The surface this nanobody covered on the U8 snoRNA-decapping enzyme from Orbiculariae brought together both ends of the target chain. Helices and neighbouring loops offered a mix of hydrophobic, polar and charged side chains.

Target sequence: MDFSCILVEKRKFELIEFKNALNLPEYSHAAHCCIYSRTSTQFKKYKSPALVSMQMRFDGRLGFPGGKVGKGEDVLDAVNRELQEEINLNPKYSLKEENYLFTHTDSSRKTCFHFYSKEVSKADFEAIEKDTLQAEDYGIETMGIIRVPLFTIKDGFRGFPAFLTNTFAGNSKSQLLGFLLHFNLITSEEIVTAVKSSKNPLF

Starting nanobody: DVQLVESGGGLVQPGGSLRLSCAASESISSIDLLAWYRQGPGEQRELVAVIISSGKTDYADSVKGRFTISRDNAKNMVYLLMSNLRPEDTAVYYCNRNNFLPWGQGTQVTVSS

This is the structural model for those sequences.
């Protein structure tokens, strides 16, 4: 089994400790967040173990809410500012340091991508989806919100593997896979299988 | 958060064997993927071996047939049995959950005549 397909790529996106990322000279920084709920849902007989939110961007690519960290701006402040602008996030869900998950680097573009996650209840997840419609950027820079289908139907492709065939902004595909692996919301074997199926779509 | 502490490194001759250990501070039975990485002098950290909860394993091509990863969930241990060691296996070895920080101190393996 080839687990390298779900790891951070050596050539493009690598893991780096947060403190070390901040010390890289002349690097740009971005910060993004995954809002999720550990609520199991069902589509026909197929179970999805969690609700996971992503966005359709103005450019047609999938991504997480977030954006550039301004010069001299704190990373956590930047991601919280972007959440307000992009999903109209109620301040009671503001991220804290314990919501930090990991950082990727892209040495070719001299950029660090800081990633956060926020677990919420099902009710709060649905409220956040609803509030997104009132966000300043909704309908301008954000074309819509989506749920990631975390099931695979009988044909082995439709569901999560088919979702993975979409175009992802920046490192957001790597962020999604790293997030899923970290919290073990679906198994590592399921993730590898889905990635492989997405690269060989027979349907 | 679980802490993972590597041990068992040392100086060994080419063709020799070592067994690395990774002790977890908490239960690893709920952790699906566990892995060994290594970082040689002036190199980037690379994946060496993976084991998942089903018992399936995978290895970097450079170590296939020479290295064996195992896990003992009852003892909260991950092992890397290294045999037929070569000078190019010289590195600091790290145990980790895949794609998760922070890294431990690692354990130095030096293969030298």
């Amino acid at each position: 089994m080839d687990f390298s397909c779900i790891l951070v790529e050596k050539r493009k996106f690598e893991l780096i400790e947060f403190k070390n990322a901040l010390n890289l000279p002349e690097y740009s920084h971005a910060a993004h967040c995954c809002i999720y709920s550990r609520t199991s849902t069902q589509f026909k007989k197929y179970k999805s173990p969690a609700l996971v939110s992503m966005q359709m961007r103005f450019d047609g690519r999938l991504g997480f809410p977030g954006g550039k960290v301004g010069k001299g701006e704190d990373v956590l402040d930047a991601v919280n500012r972007e959440l307000q602008e992009e999903i109209n996030l109620n301040p009671k869900y503001s991220l804290k340091e314990e919501n930090y998950l990991f950082t990727h680097t892209d040495s070719s573009r001299k950029t660090c991508f800081h990633f956060y996650s926020k677990e919420v209840s099902k009710a709060d997840f649905e409220a956040i989806e609803k509030d997104t419609l009132q966000a300043e950027d909704y309908g301008i820079e954000t074309m819509g919100i989506i749920r990631v289908p975390l099931f695979t139907i009988k044909d082995g492709f439709r569901g999560f593997p088919a979702f993975l065939t979409n175009t992802f902004a920046g490192n957001s595909k790597s962020q999604l896979l790293g997030f899923l692996l970290h919290f073990n919301l679906i198994t590592s074997e399921e993730i590898v299988t889905a990635v492989k199926s997405s690269k060989n779509p027979l349907f | 958060d679980v802490q993972l502490v590597e041990s068992g490194g040392g100086l060994v001759q080419p063709g020799g064997s070592l067994r690395l250990s990774c002790a977890a501070s908490e239960s690893i039975s709920s952790i699906d993927l566990l892995a060994w990485y290594r970082q040689g002098p002036g190199e980037q950290r690379e994946l060496v071996a993976v084991i998942i909860s089903s018992g399936k394993t995978d290895y970097a091509d450079s170590v296939k047939g020479r290295f064996t990863i195992s896990r003992d969930n009852a003892k909260n241990m991950v092992y890397l049995l290294m045999s037929n060691l070569r000078p190019e296996d010289t590195a600091v070895y790290y145990c980790n959950r895949n794609n998760f920080l922070p890294w431990g101190q690692g354990t130095q393996v030096t293969v030298s005549s």

All structures and binding effects were predicted from computer models of the interface, and none was measured. Residues are numbered sequentially along each chain, without an antibody numbering scheme.

## Trial 1: Tryptophan at 99

With tryptophan in place of Asn99 in CDR3, the nanobody was predicted to bind about as tightly as before. Asparagine had rested against the target's Leu15, whereas the larger ring lay against Ile6 and Leu7. One contact patch had apparently been traded for another, and the starting design remained the running best.

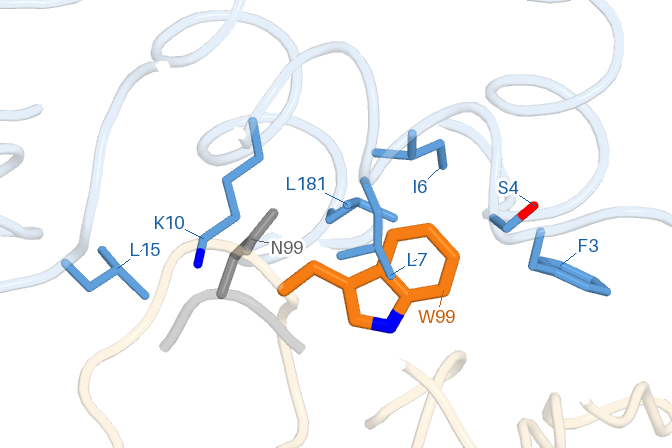
Tryptophan (orange) in place of Asn99 (gray), with target residues including Ile6, Leu7 and Leu15 in blue. Here and below, any dashes link polar atoms that lie close in one sampled model; the text counts only contacts that most of the models share.

## Trial 2: Arginine at 32

Arginine in place of Asp32 in CDR1 weakened predicted binding. Aspartate had hydrogen-bonded to both the backbone and side chain of the target's Ser188. The variant could not be placed reliably, but a long, positive side chain would be a poor substitute for a short hydrogen-bond acceptor.

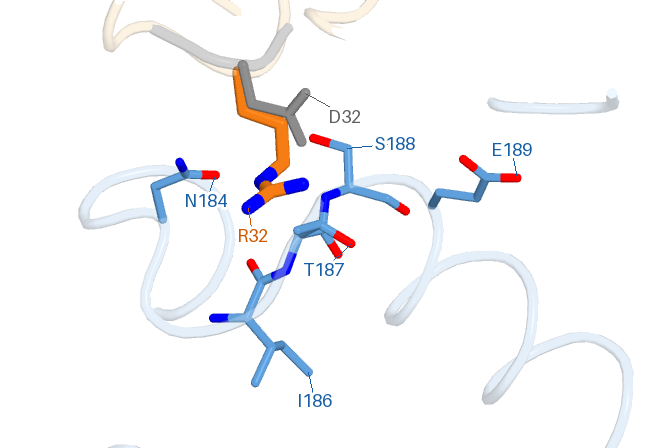
Arginine in place of Asp32, overlaid on the earlier pose, with target Thr187, Ser188 and Glu189.

## Trial 3: Asparagine at 32

A design with asparagine in place of Asp32 was predicted to bind more weakly. Its contacts were uncertain. Asparagine keeps aspartate's size but drops its charge, which suggested that the charged group mattered for the bonds to the target's Ser188.

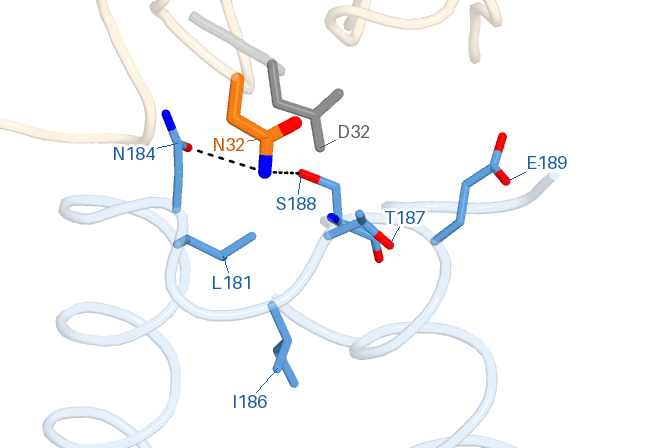
Asparagine in place of Asp32, with target Asn184, Thr187 and Ser188.

## Trial 4: Leucine at 52

Leucine in place of Ile52 in CDR2 left predicted binding essentially unchanged, and was not kept. Both isomers sat against the target's Phe3 and Glu189. The nanobody shifted, gaining a hydrogen bond from its Arg97 to target His182, while its Asp58 lost a bond to the Phe3 backbone and its Asn99 left Leu15.

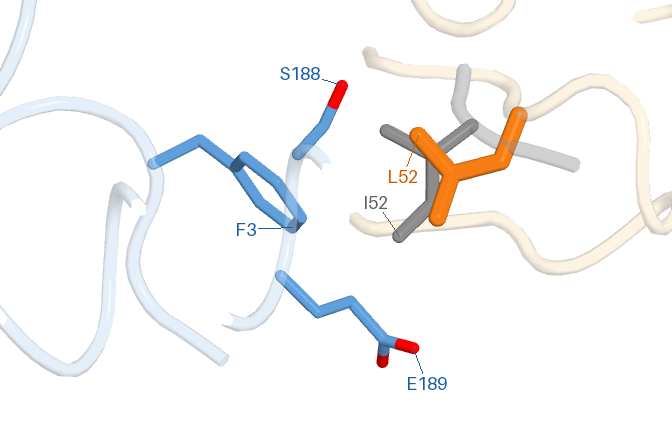
Leucine in place of Ile52, with target Phe3, Ser188 and Glu189.

## Trial 5: Tyrosine at 56

Tyrosine in place of Lys56 in CDR2 gave a nanobody expected to bind more weakly. Lysine had lain against the target's Met1 and formed a salt bridge with Glu189. No dependable arrangement emerged for tyrosine, though a neutral ring could not have preserved that charge pair.

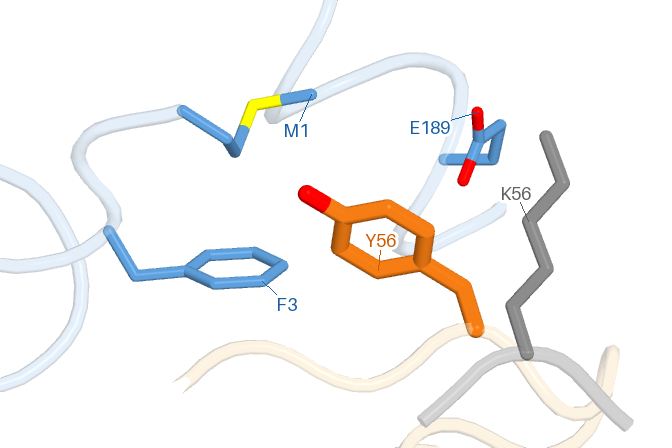
Tyrosine in place of Lys56, with target Met1, Phe3 and Glu189.

## Trial 6: Glutamate at 101

Predicted binding fell with glutamate in place of Leu101 in CDR3. Leucine had made no consistent contact and the variant's placement was unclear, so the contacts did not explain the result. Repulsion from the target's nearby Glu17 was one possibility.

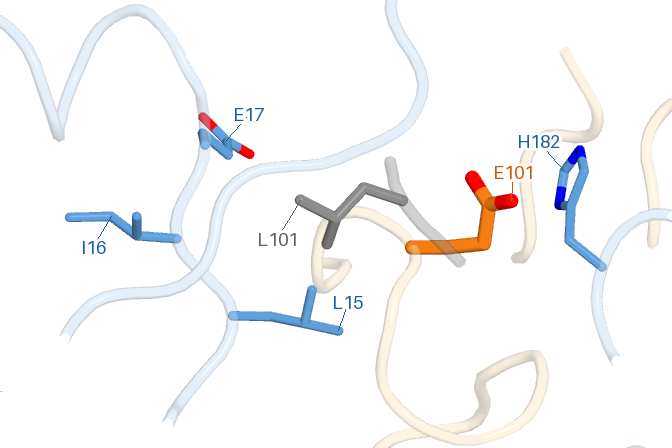
Glutamate in place of Leu101, with target Leu15, Ile16 and Glu17.

## Trial 7: Glutamine at 97

Glutamine in place of Arg97 in CDR3 made little difference to predicted binding, and arginine stayed. It had hydrogen-bonded to the backbone of the target's His182, which glutamine only grazed. That bond therefore seemed dispensable.

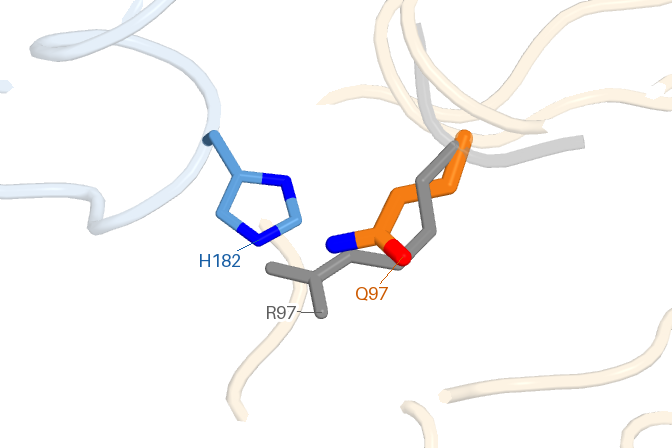
Glutamine in place of Arg97, with target His182.

## Trial 8: Glutamate at 56

With glutamate in place of Lys56, the nanobody was predicted to bind more weakly. Its position on the target was unresolved, but reversing the charge would turn the salt bridge with target Glu189 into repulsion. Together with the tyrosine result, this pointed to a preference for positive charge here.

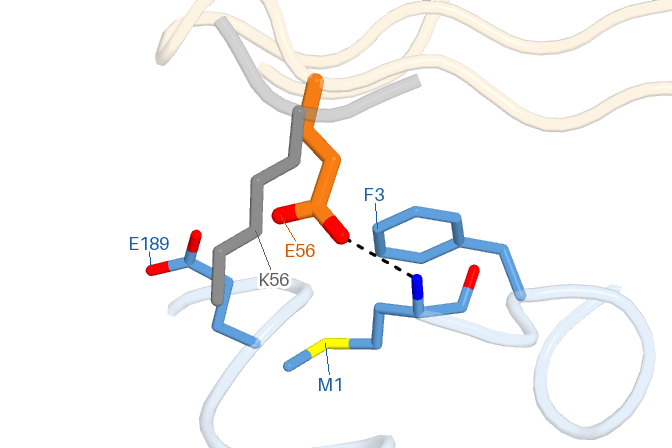
Glutamate in place of Lys56, with target Met1, Phe3 and Glu189.

## Trial 9: Tyrosine at 99

Tyrosine in place of Asn99 gave a design predicted to bind more tightly, and it became the running best. Tyrosine kept the contact with target Leu15, added Phe102, His104, Gly178, Leu181 and His182, and hydrogen-bonded to His104. The binder's Arg97 lost its bond to the His182 backbone. Since tryptophan had brought no gain, the shape and polar tip of tyrosine probably mattered more than bulk.

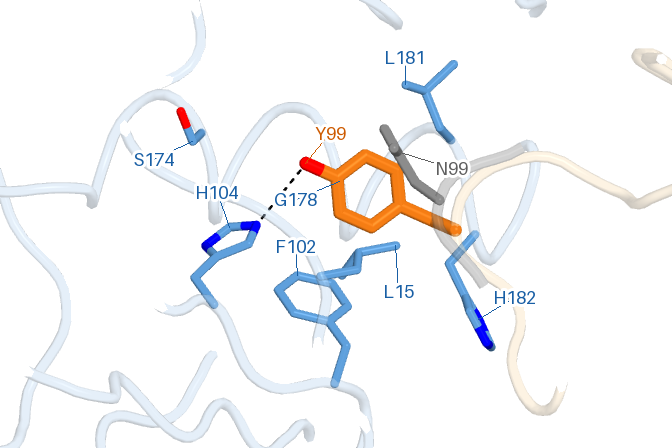
Tyrosine in place of Asn99, with target Leu15, Phe102, His104, Leu181 and His182.

## Trial 10: Asparagine at 31, isoleucine at 33

Asparagine in place of Ile31 and isoleucine in place of Leu33, both in CDR1, made predicted binding far weaker. Ile31 had lacked a stable partner, while Leu33 had leaned on the target's Ser188. The new contacts could not be established, and this trial alone could not assign the loss to either change.

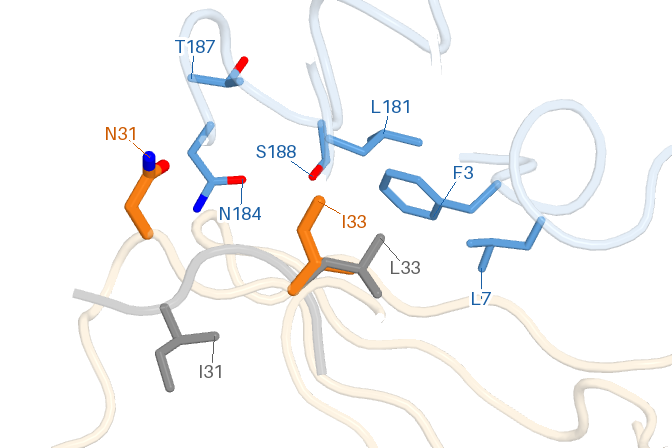
Asparagine in place of Ile31 and isoleucine in place of Leu33, overlaid on the earlier pose, with target Leu181, Asn184 and Ser188.

## Trial 11: Alanine at 101

With alanine in place of Leu101, the design was expected to bind more weakly. In the running best, leucine rested against the target's Glu17, but alanine merely brushed Leu15. The binder's Tyr99 also lost its hydrogen bond to target His104. New contacts from binder Ser30 and Leu47 to target Asn184 and Ser4, respectively, apparently did not compensate.

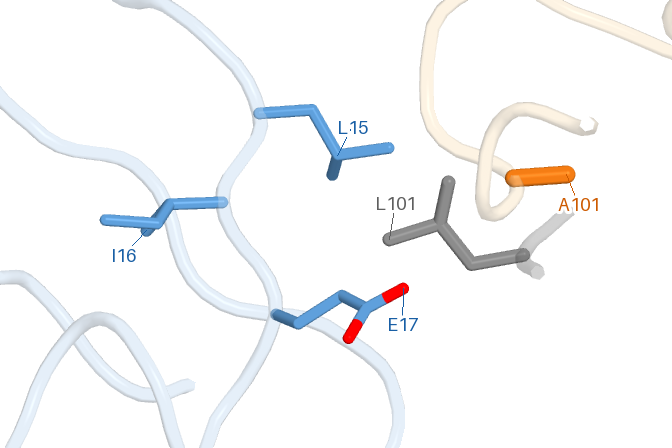
Alanine in place of Leu101, with target Leu15, Ile16 and Glu17.

## Trial 12: Asparagine at 31

Asparagine in place of Ile31, on its own, left predicted binding about level and was not adopted. Unlike isoleucine, it engaged the target, touching Asn184 and Thr187 and bonding to Ser188 through its own backbone. As the nanobody moved, its Asp32 exchanged both bonds to Ser188 for one to Asn184. The gains and losses may have cancelled.

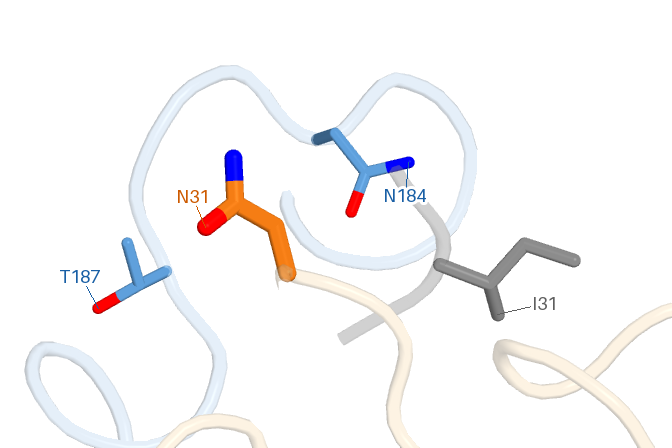
Asparagine in place of Ile31, with the old binder overlaid on the new pose, beside target Asn184 and Thr187.

## Trial 13: Asparagine at 32, with Tyr99

Asparagine in place of Asp32, now in the design carrying Tyr99, sharply weakened predicted binding. Aspartate had still held its bonds to target Ser188, and the variant again had no trustworthy placement. This strengthened the case that a neutral amide could not do the carboxylate's job.

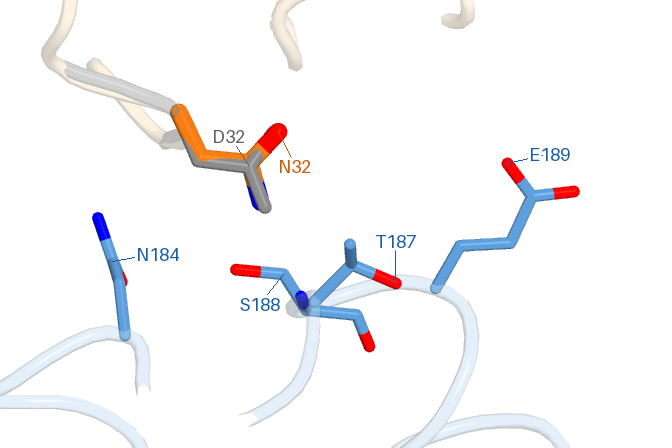
Asparagine in place of Asp32, overlaid on the earlier pose, with target Asn184, Thr187 and Ser188.

## Trial 14: Tyrosine at 33

The nanobody with tyrosine in place of Leu33 was predicted to bind more weakly. Leucine had fitted against the target's Ser188. An aromatic ring may have been too large for that space, although the modelled arrangement was too uncertain to tell.

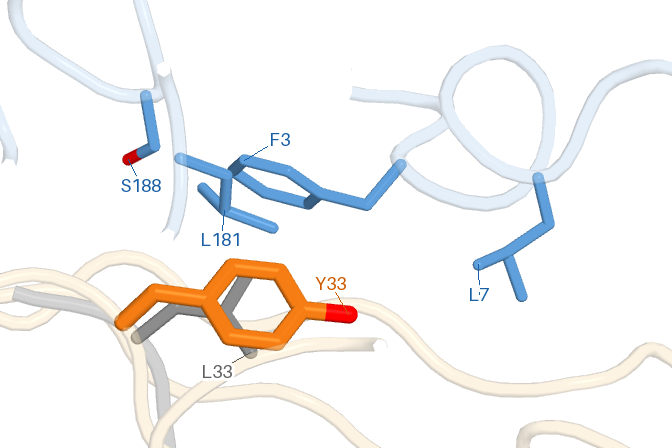
Tyrosine in place of Leu33, with target Phe3, Leu7, Leu181 and Ser188.

## Trial 15: Aspartate at 50

Aspartate in place of Val50 in CDR2 produced a design predicted to bind far more weakly. Valine had made a hydrophobic contact with the target's Phe3. Where aspartate would settle was unclear, but burying a charge against that nonpolar ring would probably be costly.

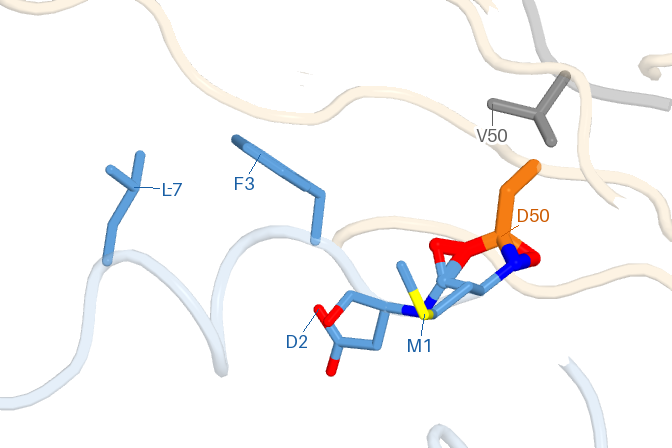
Aspartate in place of Val50, with target Asp2, Phe3 and Leu7.

## Trial 16: Asparagine at 31, methionine at 98

With asparagine in place of Ile31 and methionine in place of Asn98, the nanobody was predicted to bind more tightly, and both changes joined the running best. In CDR3, Asn98 had only skimmed the target, whereas methionine settled against the hydrophobic Ile6 and Leu7. In the shifted complex, Asn31 hydrogen-bonded to target Asn184 and Ser188 and to the backbones of Ile186 and Ser188, while the binder's Asp32 released Ser188.

Asn31 alone had been neutral, so Met98 appeared to tip the balance. Methionine was never tried alone, and the gain may have needed both.

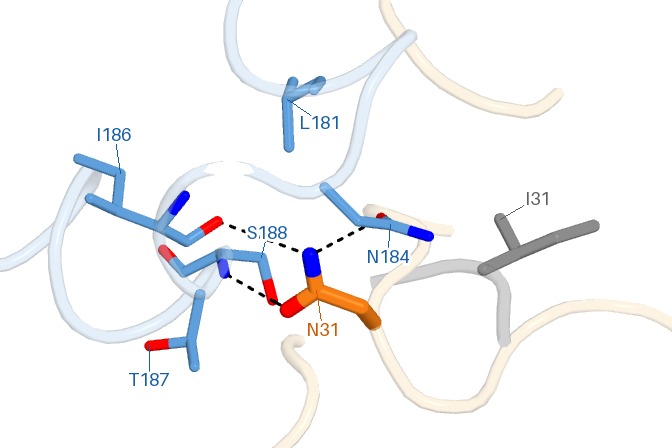
Asparagine in place of Ile31, with the old binder overlaid on the new pose, beside target Asn184, Ile186 and Ser188.

## Trial 17: Isoleucine at 33

Isoleucine in place of Leu33 tightened predicted binding and was kept. Both side chains touched the target's Leu181 and Ser188. The new contacts appeared in CDR2, where Ser53 hydrogen-bonded to the backbone of target Glu189 and Ser54 rested against the same residue. Isoleucine's different branching may have helped that neighbouring loop sit closer.

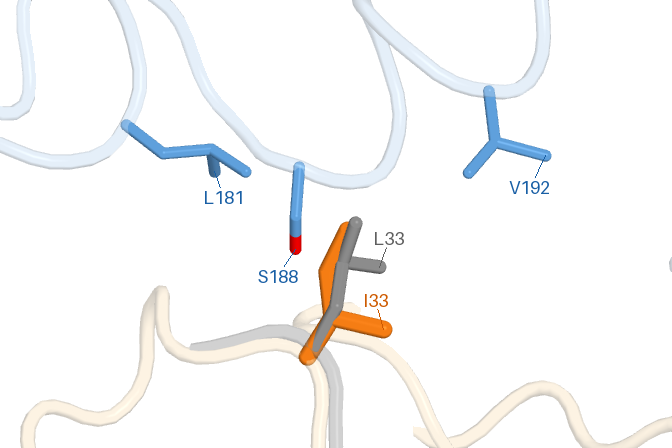
Isoleucine in place of Leu33, with target Leu181, Ser188 and Val192.

## The final design

The overall best came from trial 17 and carried Asn31, Ile33, Met98 and Tyr99. It was predicted to bind far more tightly than the start, with moderate confidence in the modelled interface.

Final sequence: DVQLVESGGGLVQPGGSLRLSCAASESISSNDILAWYRQGPGEQRELVAVIISSGKTDYADSVKGRFTISRDNAKNMVYLLMSNLRPEDTAVYYCNRMYFLPWGQGTQVTVSS

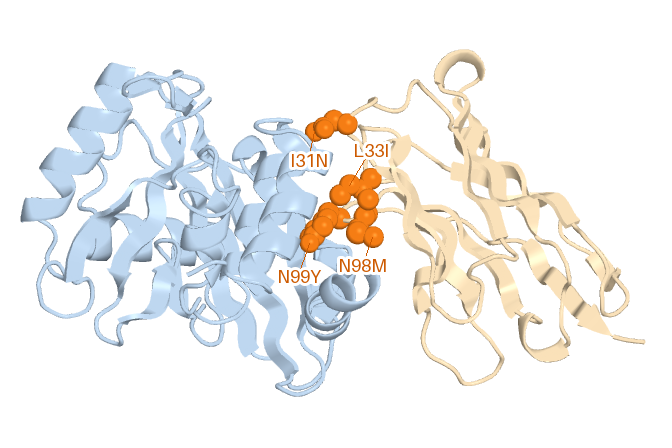
The whole final complex, with the target in pale blue, the binder in pale orange and the changed side chains as orange spheres.

## What this target wants

Around the target's Leu181 and Ser188, the predictions favored a compact hydrogen-bonding side chain at binder position 31 and a branched aliphatic one at 33. Context mattered: Asn31 with Ile33 was strongly disfavored without Met98, yet belonged to the best design with it. Aspartate remained the safest choice at 32, although it was not retested after Asn31 took over at Ser188.

In CDR2, the predictions favored hydrophobic Val50 against target Phe3, positive Lys56 opposite Glu189, and either isoleucine or leucine at 52. In CDR3, they favored flexible, nonpolar Met98, aromatic Tyr99 and a full-sized leucine at 101. In the final model, Met98 lay against target Lys10, Tyr99 against Leu177, Gly178 and Leu181, and Leu101 along Leu15 to Glu17. Tyrosine's bond to His104 was no longer evident, suggesting that its packing was the more durable feature.

The predictions argued against putting negative charge at binder positions 50, 56 or 101, removing the charge at 32 or 56, placing tyrosine at 33, and trimming Leu101 to alanine.